# An antibody Fv against ribosomal protein bL25

The site on large ribosomal subunit protein bL25, from aphid secondary symbionts, poses a mixed chemical problem. Its strands expose aromatic and aliphatic side chains among charged ones, with polar loops alongside. A binder must cover the greasy surface while finding partners for the polar groups it takes out of water.

Target sequence: MITINATVRDVKDQVKGASRRLRAKNKFPAVVYGGTEQAISIVLEQDVITNLESKPGFYGEPLTLMIDDKANNVKVQAVQRHPFKPKFTHIDFMRVYTQ

Starting Fv: VH: QVQLVQSGAEVKKPGASVKVSCKASGYTFTDYFINWVRQAPGQGLEWMGDIYPRVGFPQYDKKFQGRVTMTRDTSISTAYMELSRLRSDDTAVYYCARQDIDAIGVGGFDVWGQGTTVTVSS VL: DIQMTQSPSFLSASVGDRVTITCRASQGISIYLAWYQQKPEKAPKRLIYAADSLDSGVPSRFSGSGSGTEFTLTISSLQPEDFATYYCQQNKYLPLTFGQGTKLEIK

Here is the predicted structure of the unmutated complex.
Amino acid sequence: MITINATVRDVKDQVKGASRRLRAKNKFPAVVYGGTEQAISIVLEQDVITNLESKPGFYGEPLTLMIDDKANNVKVQAVQRHPFKPKFTHIDFMRVYTQ
Amino acid sequence: QVQLVQSGAEVKKPGASVKVSCKASGYTFTDYFINWVRQAPGQGLEWMGDIYPRVGFPQYDKKFQGRVTMTRDTSISTAYMELSRLRSDDTAVYYCARQDIDAIGVGGFDVWGQGTTVTVSS
Amino acid sequence: DIQMTQSPSFLSASVGDRVTITCRASQGISIYLAWYQQKPEKAPKRLIYAADSLDSGVPSRFSGSGSGTEFTLTISSLQPEDFATYYCQQNKYLPLTFGQGTKLEIK
């Protein structure tokens, strides 16, 4: 089971242009959404995700996303990439409810 | 310039359905949730639900669950809200409004459509 | 659902007055609060997000404060174009909810 550590995006960094500044620091934004709960804006590290992407199960299987020490079961739903560089610009995670 | 342009006014009978469109321009459509909010005459604002255009996943207020469908067509940067089994108390102005996916919890709705008046009368 | 209660519901004031509108949430919403201005027959316009952050292009006479359950919108010196209805909105929990509105009229 792949585990990803993420932080909730700082409120003051949730403004226009802030996503470009994150990417300049080798980070990128992501969102966790789905179900009946409000979406969460988070920040991921480029190098960590690039490394995990190569592992079996990153796509198409549930992941554990740790946000402020709380586990969230999610699946990668969509990925946005830089048009010319091997970098992510955004990832969409959908919540998965295991019953 | 960023704008949301909605379809024109509608007059409907009870029991019918209405589908309101919201066309986005001046920004990357898939980077913003589209929220739907209505306002009955002389009343306040009521959130109905949202849709995430990149994925097409909607979320609805439970009071509209089963009567509302929110969709989008990313090829024309347009969101849709359809409300079925209309009643006279569904008479309202219906707004679309965008919400930055990178500021969901704190941002609120920075750009609104002009509103679509829906009148339900027999 | 989170109930948002604005006070007052109606306010009459003169140009140049300092105006304060309050918004109370039925449970804690941290700073996940926005303020909107709506003029007759117009769509709402965002003024404040994150409780205290001024939207671009909004005059500096507008300010927001608060966290948790109590929030205020202040207009330091009322101008003729400020007569409108004001709404608060919580953005922490679904369904998203608005206050009932505060109508600000010229005295």
């Amino acid at each position: 089971m792949i585990t990803i550590n993420a932080t909730v995006r700082d409120v003051k960094d949730q403004v226009k242009g802030a996503s470009r500044r994150l990417r300049a620091k080798n980070k990128f934004p992501a969102v966790v959404y789905g179900g009946t709960e409000q979406a969460i804006s988070i920040v991921l590290e480029q190098d960590v995700i690039t490394n995990l992407e190569s592992k079996p199960g990153f796509y198409g299987e549930p992941l554990t996303l740790m946000i402020d020490d709380k586990a969230n079961n999610v699946k990668v739903q969509a990925v946005q990439r830089h048009p010319f560089k091997p970098k992510f610009t955004h990832i969409d995670f959908m919540r998965v409810y295991t019953q | 310039q960023v704008q949301l342009v909605q379809s024109g006014a509608e007059v409907k009978k009870p029991g019918a359905s209405v589908k309101v469109s919201c066309k986005a321009s001046g920004y990357t459509f898939t980077d913003y949730f589209i929220n739907w909010v209505r306002q009955a005459p002389g009343q306040g604002l009521e959130w109905m639900g949202d849709i995430y255009p990149r994925v097409g996943f909607p979320q609805y207020d439970k009071k509209f669950q089963g009567r509302v469908t929110m969709t989008r067509d990313t090829s024309i940067s347009t969101a849709y809200m359809e409300l079925s089994r209309l009643r006279s108390d569904d008479t309202a102005v219906y707004y679309c409004a965008r919400q930055d996916i990178d500021a969901i919890g704190v941002g609120g709705f920075d750009v609104w459509g002009q509103g679509t008046t829906v009148t339900v009368s027999s | 659902d989170i109930q948002m209660t604005q006070s007052p519901s109606f306010l009459s004031a003169s140009v140049g007055d300092r105006v304060t509108i309050t918004c109370r949430a039925s449970q804690g919403i941290s700073i996940y609060l926005a303020w909107y201005q709506q003029k007759p027959e117009k769509a709402p316009k965002r003024l404040i997000y994150a409780a205290d952050s001024l939207d671009s292009g909004v005059p500096s006479r507008f300010s927001g404060s608060g966290s948790g359950t109590e929030f205020t919108l202040t207009i330091s010196s009322l101008q003729p174009e400020d007569f409108a209805t004001y709404y608060c909105q919580q953005n922490k929990y679904l369904p998203l909810t608005f206050g009932q509105g505060t109508k600000l009229e010229i005295k």

All structures and binding effects here are computed, not measured. Numbering runs sequentially along each chain, and the reference is the best design so far.

## VH Tyr52Phe, Phe57Asn and Asp102Ser

In CDR-H2, Tyr52 hydrogen-bonds to target Asp92, and Phe57 covers target Tyr33, Gly34 and Met94. In CDR-H3, Asp102 forms a salt bridge with target Arg9 and hydrogen bonds with Ser19 and His90. The variant is predicted to bind less avidly than the reference. It yields no reliable pose, but removing these polar partners and an aromatic ring plausibly accounts for the result.

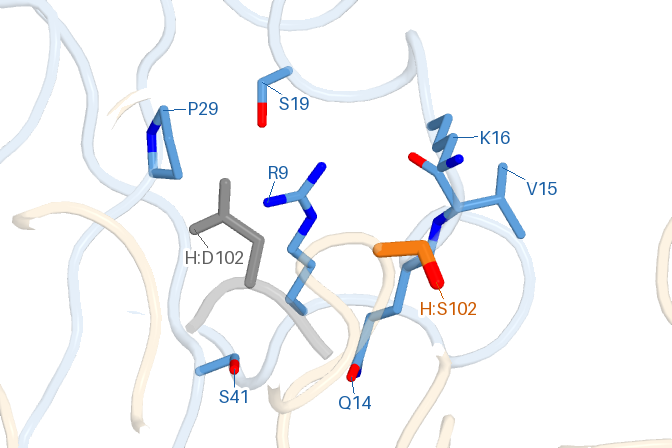
VH Asp102Ser laid onto the earlier pose near target Arg9 and Ser19, with the old side chain gray, the new orange and the target blue. Throughout, dashed lines are the polar contacts of just the one model drawn; the text counts only contacts that most of the models share.

## VH Gln59Asn and Ile101Trp, VL Tyr49Gln and Asn91His

VH Ile101 and VL Asn91 (CDR-L3) make backbone hydrogen bonds with target Ser41 and Gln38, respectively. VH Gln59 grazes the target's Gly34–Glu37 loop, and framework VL Tyr49 has no lasting contact. Compared with the reference, the variant shows a predicted loss of affinity. Its placement is uncertain, so crowding by tryptophan is only a guess.

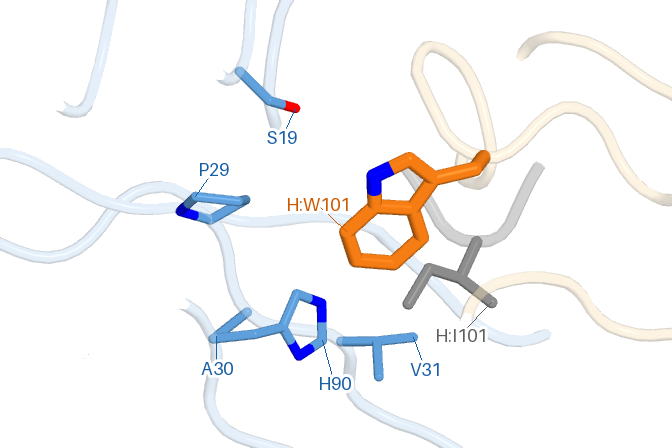
VH Ile101Trp near target Pro29, Val31 and His90.

## VH Tyr52His, Phe57Val, Asp100Glu and Val106Thr

Tyr52 and Phe57 both lie against target Tyr33. In CDR-H3, Val106 touches target Val11 and Gln14, while Asp100 has no stable partner. The prediction is an improvement, and this variant becomes the reference.

His52 keeps the bond to target Asp92, Val57 adds a backbone bond to Tyr33, Glu100 brushes Lys16, and Thr106 stays on Val11. VH Gln59 now bonds to the backbone of target Gly35 and Glu37. Smaller side chains may let CDR-H2 settle better, though no replacement is isolated here.

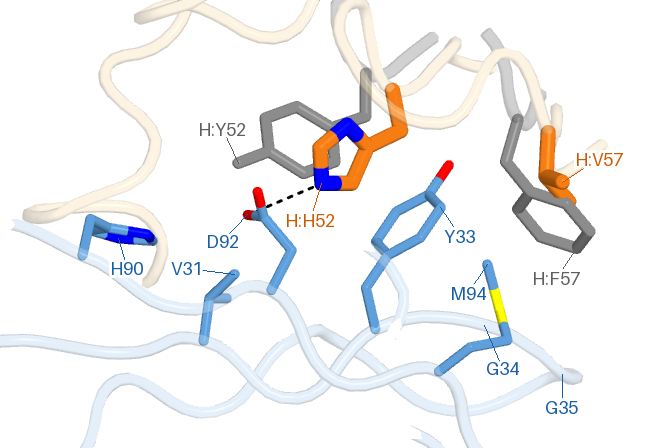
VH Tyr52His and Phe57Val near target Tyr33, Asp92 and Met94.

## VH Phe33Met, Pro58Leu and Asp102Trp

Phe33 in CDR-H1 rests on target Tyr33 and Ala39, Pro58 skims Tyr33, and Asp102 bonds to target Arg9, Ser19 and His90. On this prediction, the replacements would make binding much weaker. No dependable pose emerges; one suspect is the bulky indole at a polar site suited to a carboxylate.

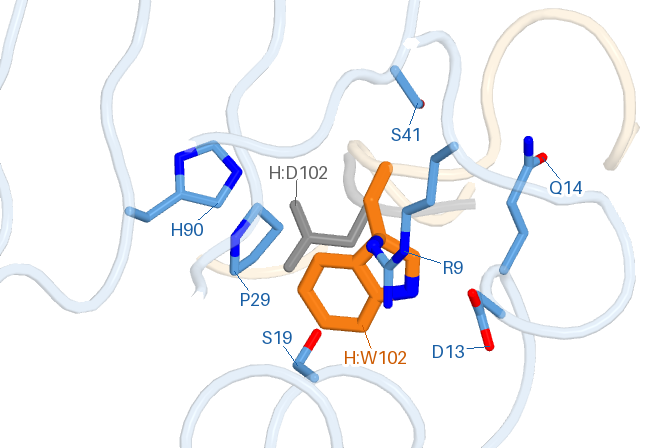
VH Asp102Trp near target Arg9, Ser19 and His90.

## VH Thr106Asn, VL Tyr32Leu and Leu96Tyr

VH Thr106 sits against target Val11, which VL Tyr32 in CDR-L1 just reaches. VL Leu96 in CDR-L3 grazes target Gln38. Predicted affinity falls sharply. These modest contacts do not explain so large a loss, and the variant cannot be placed reliably.

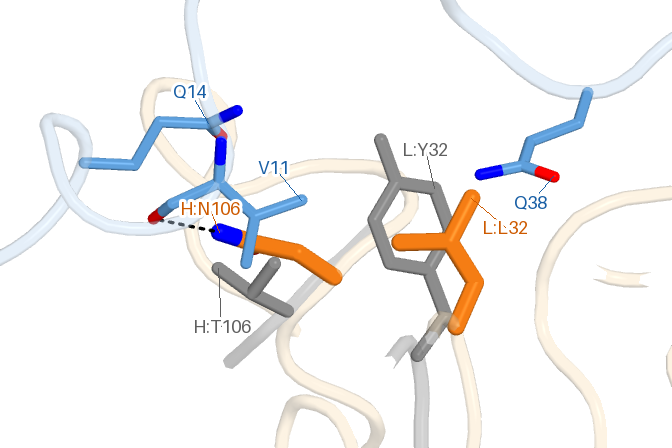
VH Thr106Asn and VL Tyr32Leu near target Val11, Gln14 and Gln38.

## VH Val55Gly and Ile104Leu, VL Ile31Thr

These aliphatic residues, in CDR-H2, H3 and L1, touch target Gln77, Ala39 and Val11, respectively. The variant is expected to bind far less avidly than the reference. Its pose is unresolved, but losing or reshaping several small packing surfaces could add up.

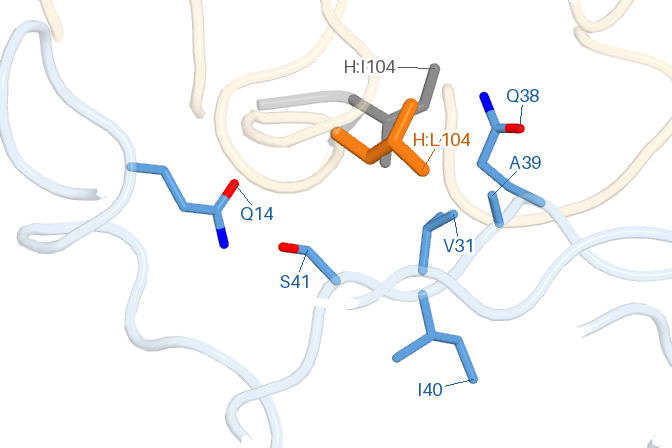
VH Ile104Leu near target Gln38, Ala39 and Ser41.

## VH Arg54Tyr

Arg54 in CDR-H2 forms a salt bridge with target Asp92 and hydrogen bonds with Gln80 and His90. Compared with the reference, the variant shows a large computed loss of affinity. There is no trustworthy pose, but this replacement stands alone, and the likely reason is that tyrosine cannot supply arginine's charge and array of donors.

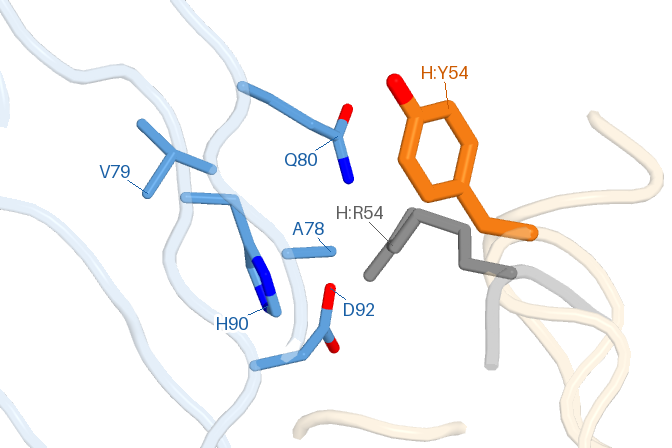
VH Arg54Tyr near target Gln80, His90 and Asp92.

## VL Leu96Gln

Leu96 makes only glancing contact with target Gln38. The modelled result is an improvement on the reference, and the replacement is carried forward. Gln96 is just as peripheral, while VH Ile104 gains packing against target Gln38 and VH Arg54 loses its bond to Gln80. An amide may suit the polar surroundings, but the contacts offer no clear explanation.

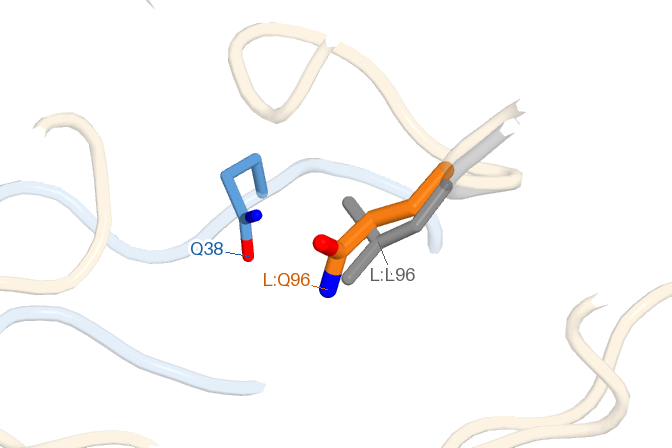
VL Leu96Gln near target Gln38.

## VH His52Tyr, Val57Phe and Thr106Ile, VL Asp55Glu

VH His52 bonds to target Asp92, Val57 lies on target Tyr33 and Met94, and Thr106 now touches target Gln14. VL Asp55 in CDR-L2 has no persistent contact. On this prediction, binding would be weaker. The restored rings keep those partners and Ile106 adds target Val11, but VH Arg54 loses its bond to His90. Extra bulk may disturb the arginine.

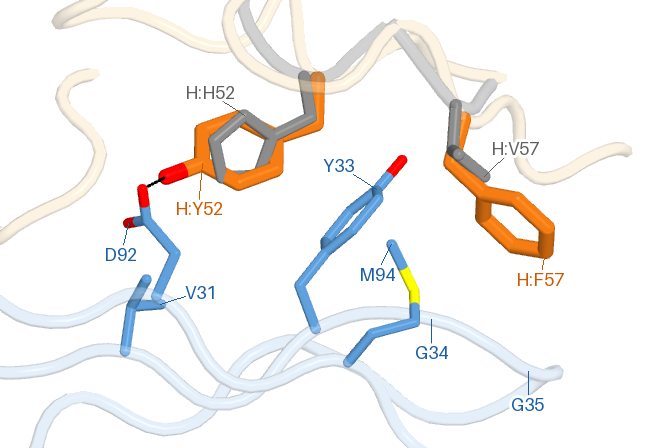
VH His52Tyr and Val57Phe near target Tyr33, Asp92 and Met94.

## VH His52Tyr, Val57His and Thr106Ile

The same VH positions change, this time with histidine replacing Val57, whose backbone bonds to target Tyr33. Predicted affinity drops. His57 touches target Tyr33 and Met94 without that bond, and VH Arg54 again lets go of His90. The shared replacements at 52 and 106 are therefore suspects.

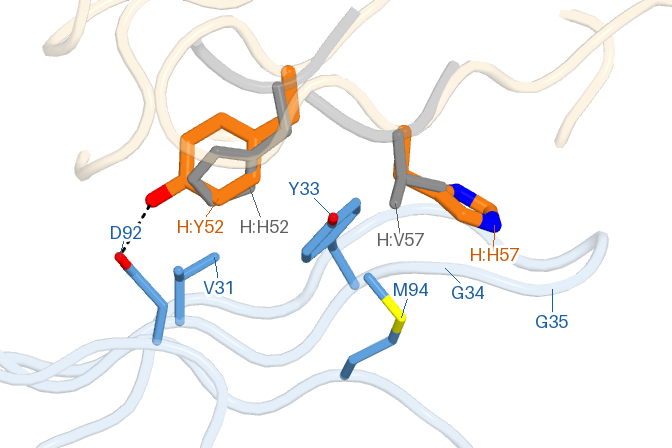
VH His52Tyr and Val57His near target Tyr33, Asp92 and Met94.

## VH His52Tyr

Only His52, nestled against target Tyr33 and Asp92, changes here. The variant is predicted to bind less avidly than the reference. Tyrosine keeps both partners and adds target Val31, while VH Arg54 trades its bond to His90 for one to Gln80. Histidine itself thus appears preferable, perhaps because its smaller ring leaves the arginine better placed.

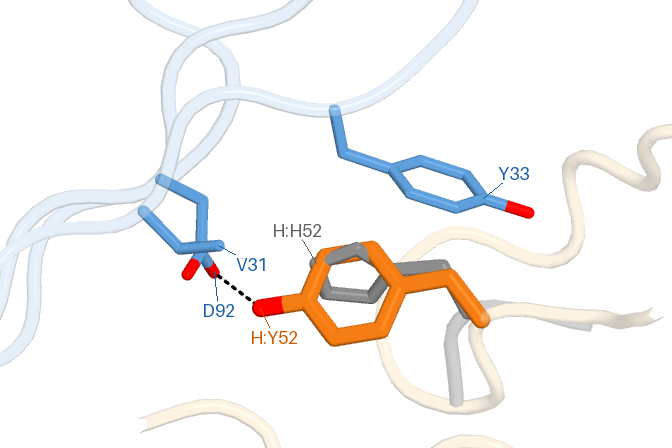
VH His52Tyr near target Val31, Tyr33 and Asp92.

## VL Asn91Thr

Asn91 makes a backbone hydrogen bond to target Gln38. Compared with the reference, the variant shows essentially no change in predicted affinity, and it is not retained. Thr91 keeps the bond, as one might expect of a main-chain interaction. Packing against target Val11 shifts from VL Ile31 and Tyr32 to VL Ala50.

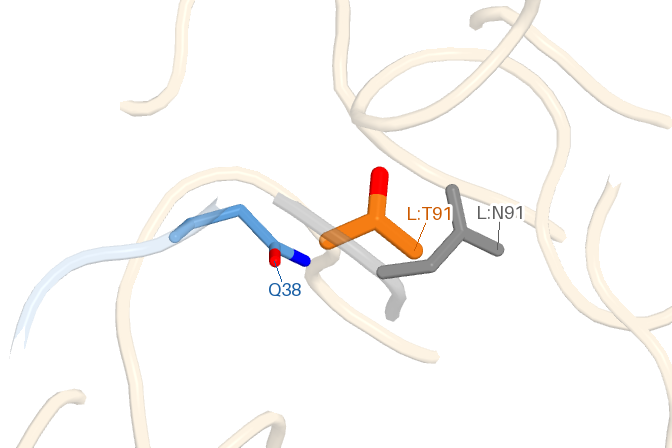
VL Asn91Thr near target Gln38.

## VH Pro58Ser and Gln99Ile, VL Asn91Thr

VH Pro58 skims target Tyr33, Gln99 in CDR-H3 has no steady partner, and VL Asn91 bonds to target Gln38. The computed outcome is an improvement, and all three replacements enter the reference.

Their own contacts are unchanged, but VH Gln59 gains backbone-mediated bonds to target Tyr33 and Gly34, and VH Asp102 one to Ser41. Since Asn91Thr alone is neutral, the VH replacements probably contribute, perhaps by adjusting loop shape.

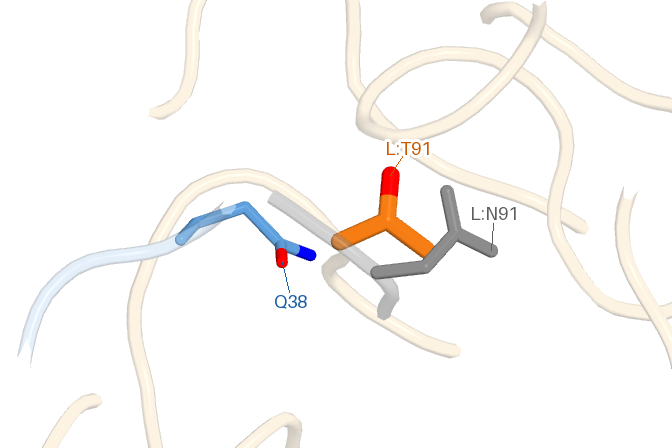
VL Asn91Thr beside target Gln38.

## VH Ile101His

Ile101 in CDR-H3 now rests on target Val31. On this prediction, histidine would make binding much weaker. It still reaches Val31, but VH His52 loses packing against target Asp92, VH Arg54 its bond to His90, and VH Val55 its contact with Met94. A polar ring on this hydrophobic spot seems to unsettle CDR-H2.

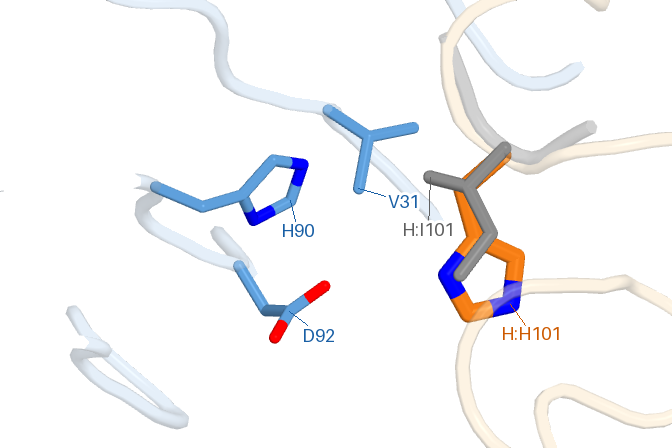
VH Ile101His near target Val31, His90 and Asp92.

## VH Ile51Val, Arg54Ser, Asp102Gly and Ile104Phe

Arg54 and Asp102 hold the salt bridges to target Asp92 and Arg9. Ile51 in CDR-H2 grazes target Tyr33, and Ile104 covers target Ala39. Predicted affinity falls steeply. No convincing pose results, though removal of both charged side chains is the likeliest cause.

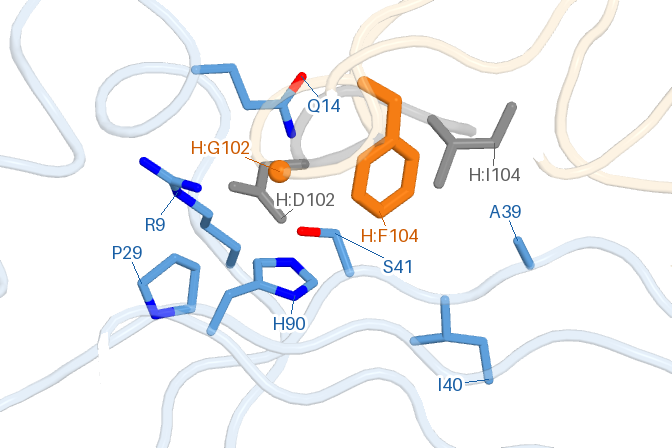
VH Asp102Gly and Ile104Phe laid onto the earlier pose near target Arg9, Ala39 and His90.

## VH Arg54Asn, Val57Phe, Ile101Leu and Asp102Glu

Both salt-bridging residues change, along with Val57 on target Tyr33 and Met94, and Ile101 on target Val31. The variant is expected to bind far less avidly than the reference. Glu102 preserves the bridge to target Arg9 and Phe57 still packs, but Asn54 has no lasting contact and Leu101 scarcely reaches Val31. Losing the arginine probably matters, as Arg54Tyr suggests.

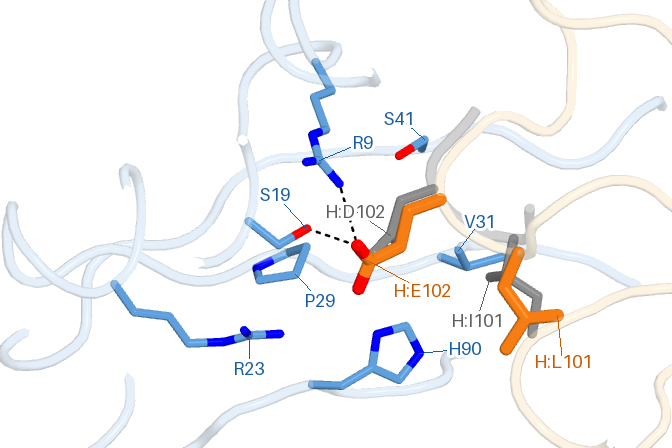
VH Asp102Glu and Ile101Leu near target Arg9, Val31 and His90.

## The resulting design and what this target wants

The best design carries VH Tyr52His, Phe57Val, Pro58Ser, Gln99Ile, Asp100Glu and Val106Thr, with VL Asn91Thr and Leu96Gln. It is predicted to bind far better than the start, with moderate confidence in the interface.

Final Fv: VH: QVQLVQSGAEVKKPGASVKVSCKASGYTFTDYFINWVRQAPGQGLEWMGDIHPRVGVSQYDKKFQGRVTMTRDTSISTAYMELSRLRSDDTAVYYCARIEIDAIGTGGFDVWGQGTTVTVSS VL: DIQMTQSPSFLSASVGDRVTITCRASQGISIYLAWYQQKPEKAPKRLIYAADSLDSGVPSRFSGSGSGTEFTLTISSLQPEDFATYYCQQTKYLPQTFGQGTKLEIK

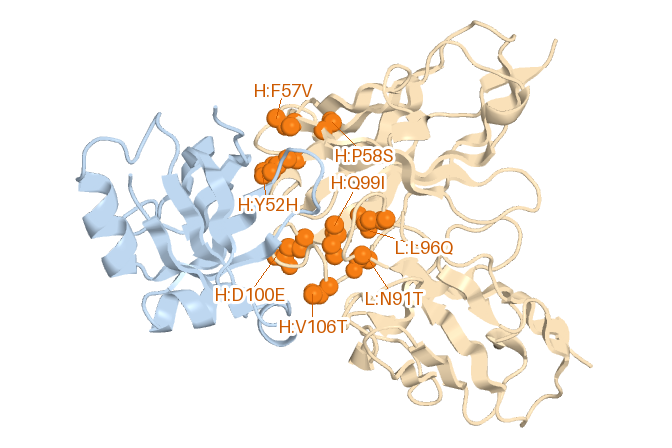
The final complex, with the target pale blue, the binder pale orange and side chains that differ from the start as orange spheres.

The predictions favor complementary charges around compact packing. Arginine at VH 54 pairs with target Asp92, and aspartate at VH 102 meets target Arg9 and His90, although that position is never varied alone. Isoleucine at VH 101 covers target Val31, and histidine is preferred to tyrosine at VH 52. VH Phe33, Val57 and Gln59 surround target Tyr33, with Gln59 also bonding to the adjoining loop backbone. Near target Gln38, VL 91 accepts asparagine or threonine, and VL 96 does better with glutamine than leucine.

The models argue against removing either charged anchor, putting a polar ring at VH 101, or enlarging CDR-H2 side chains merely to touch more of the target.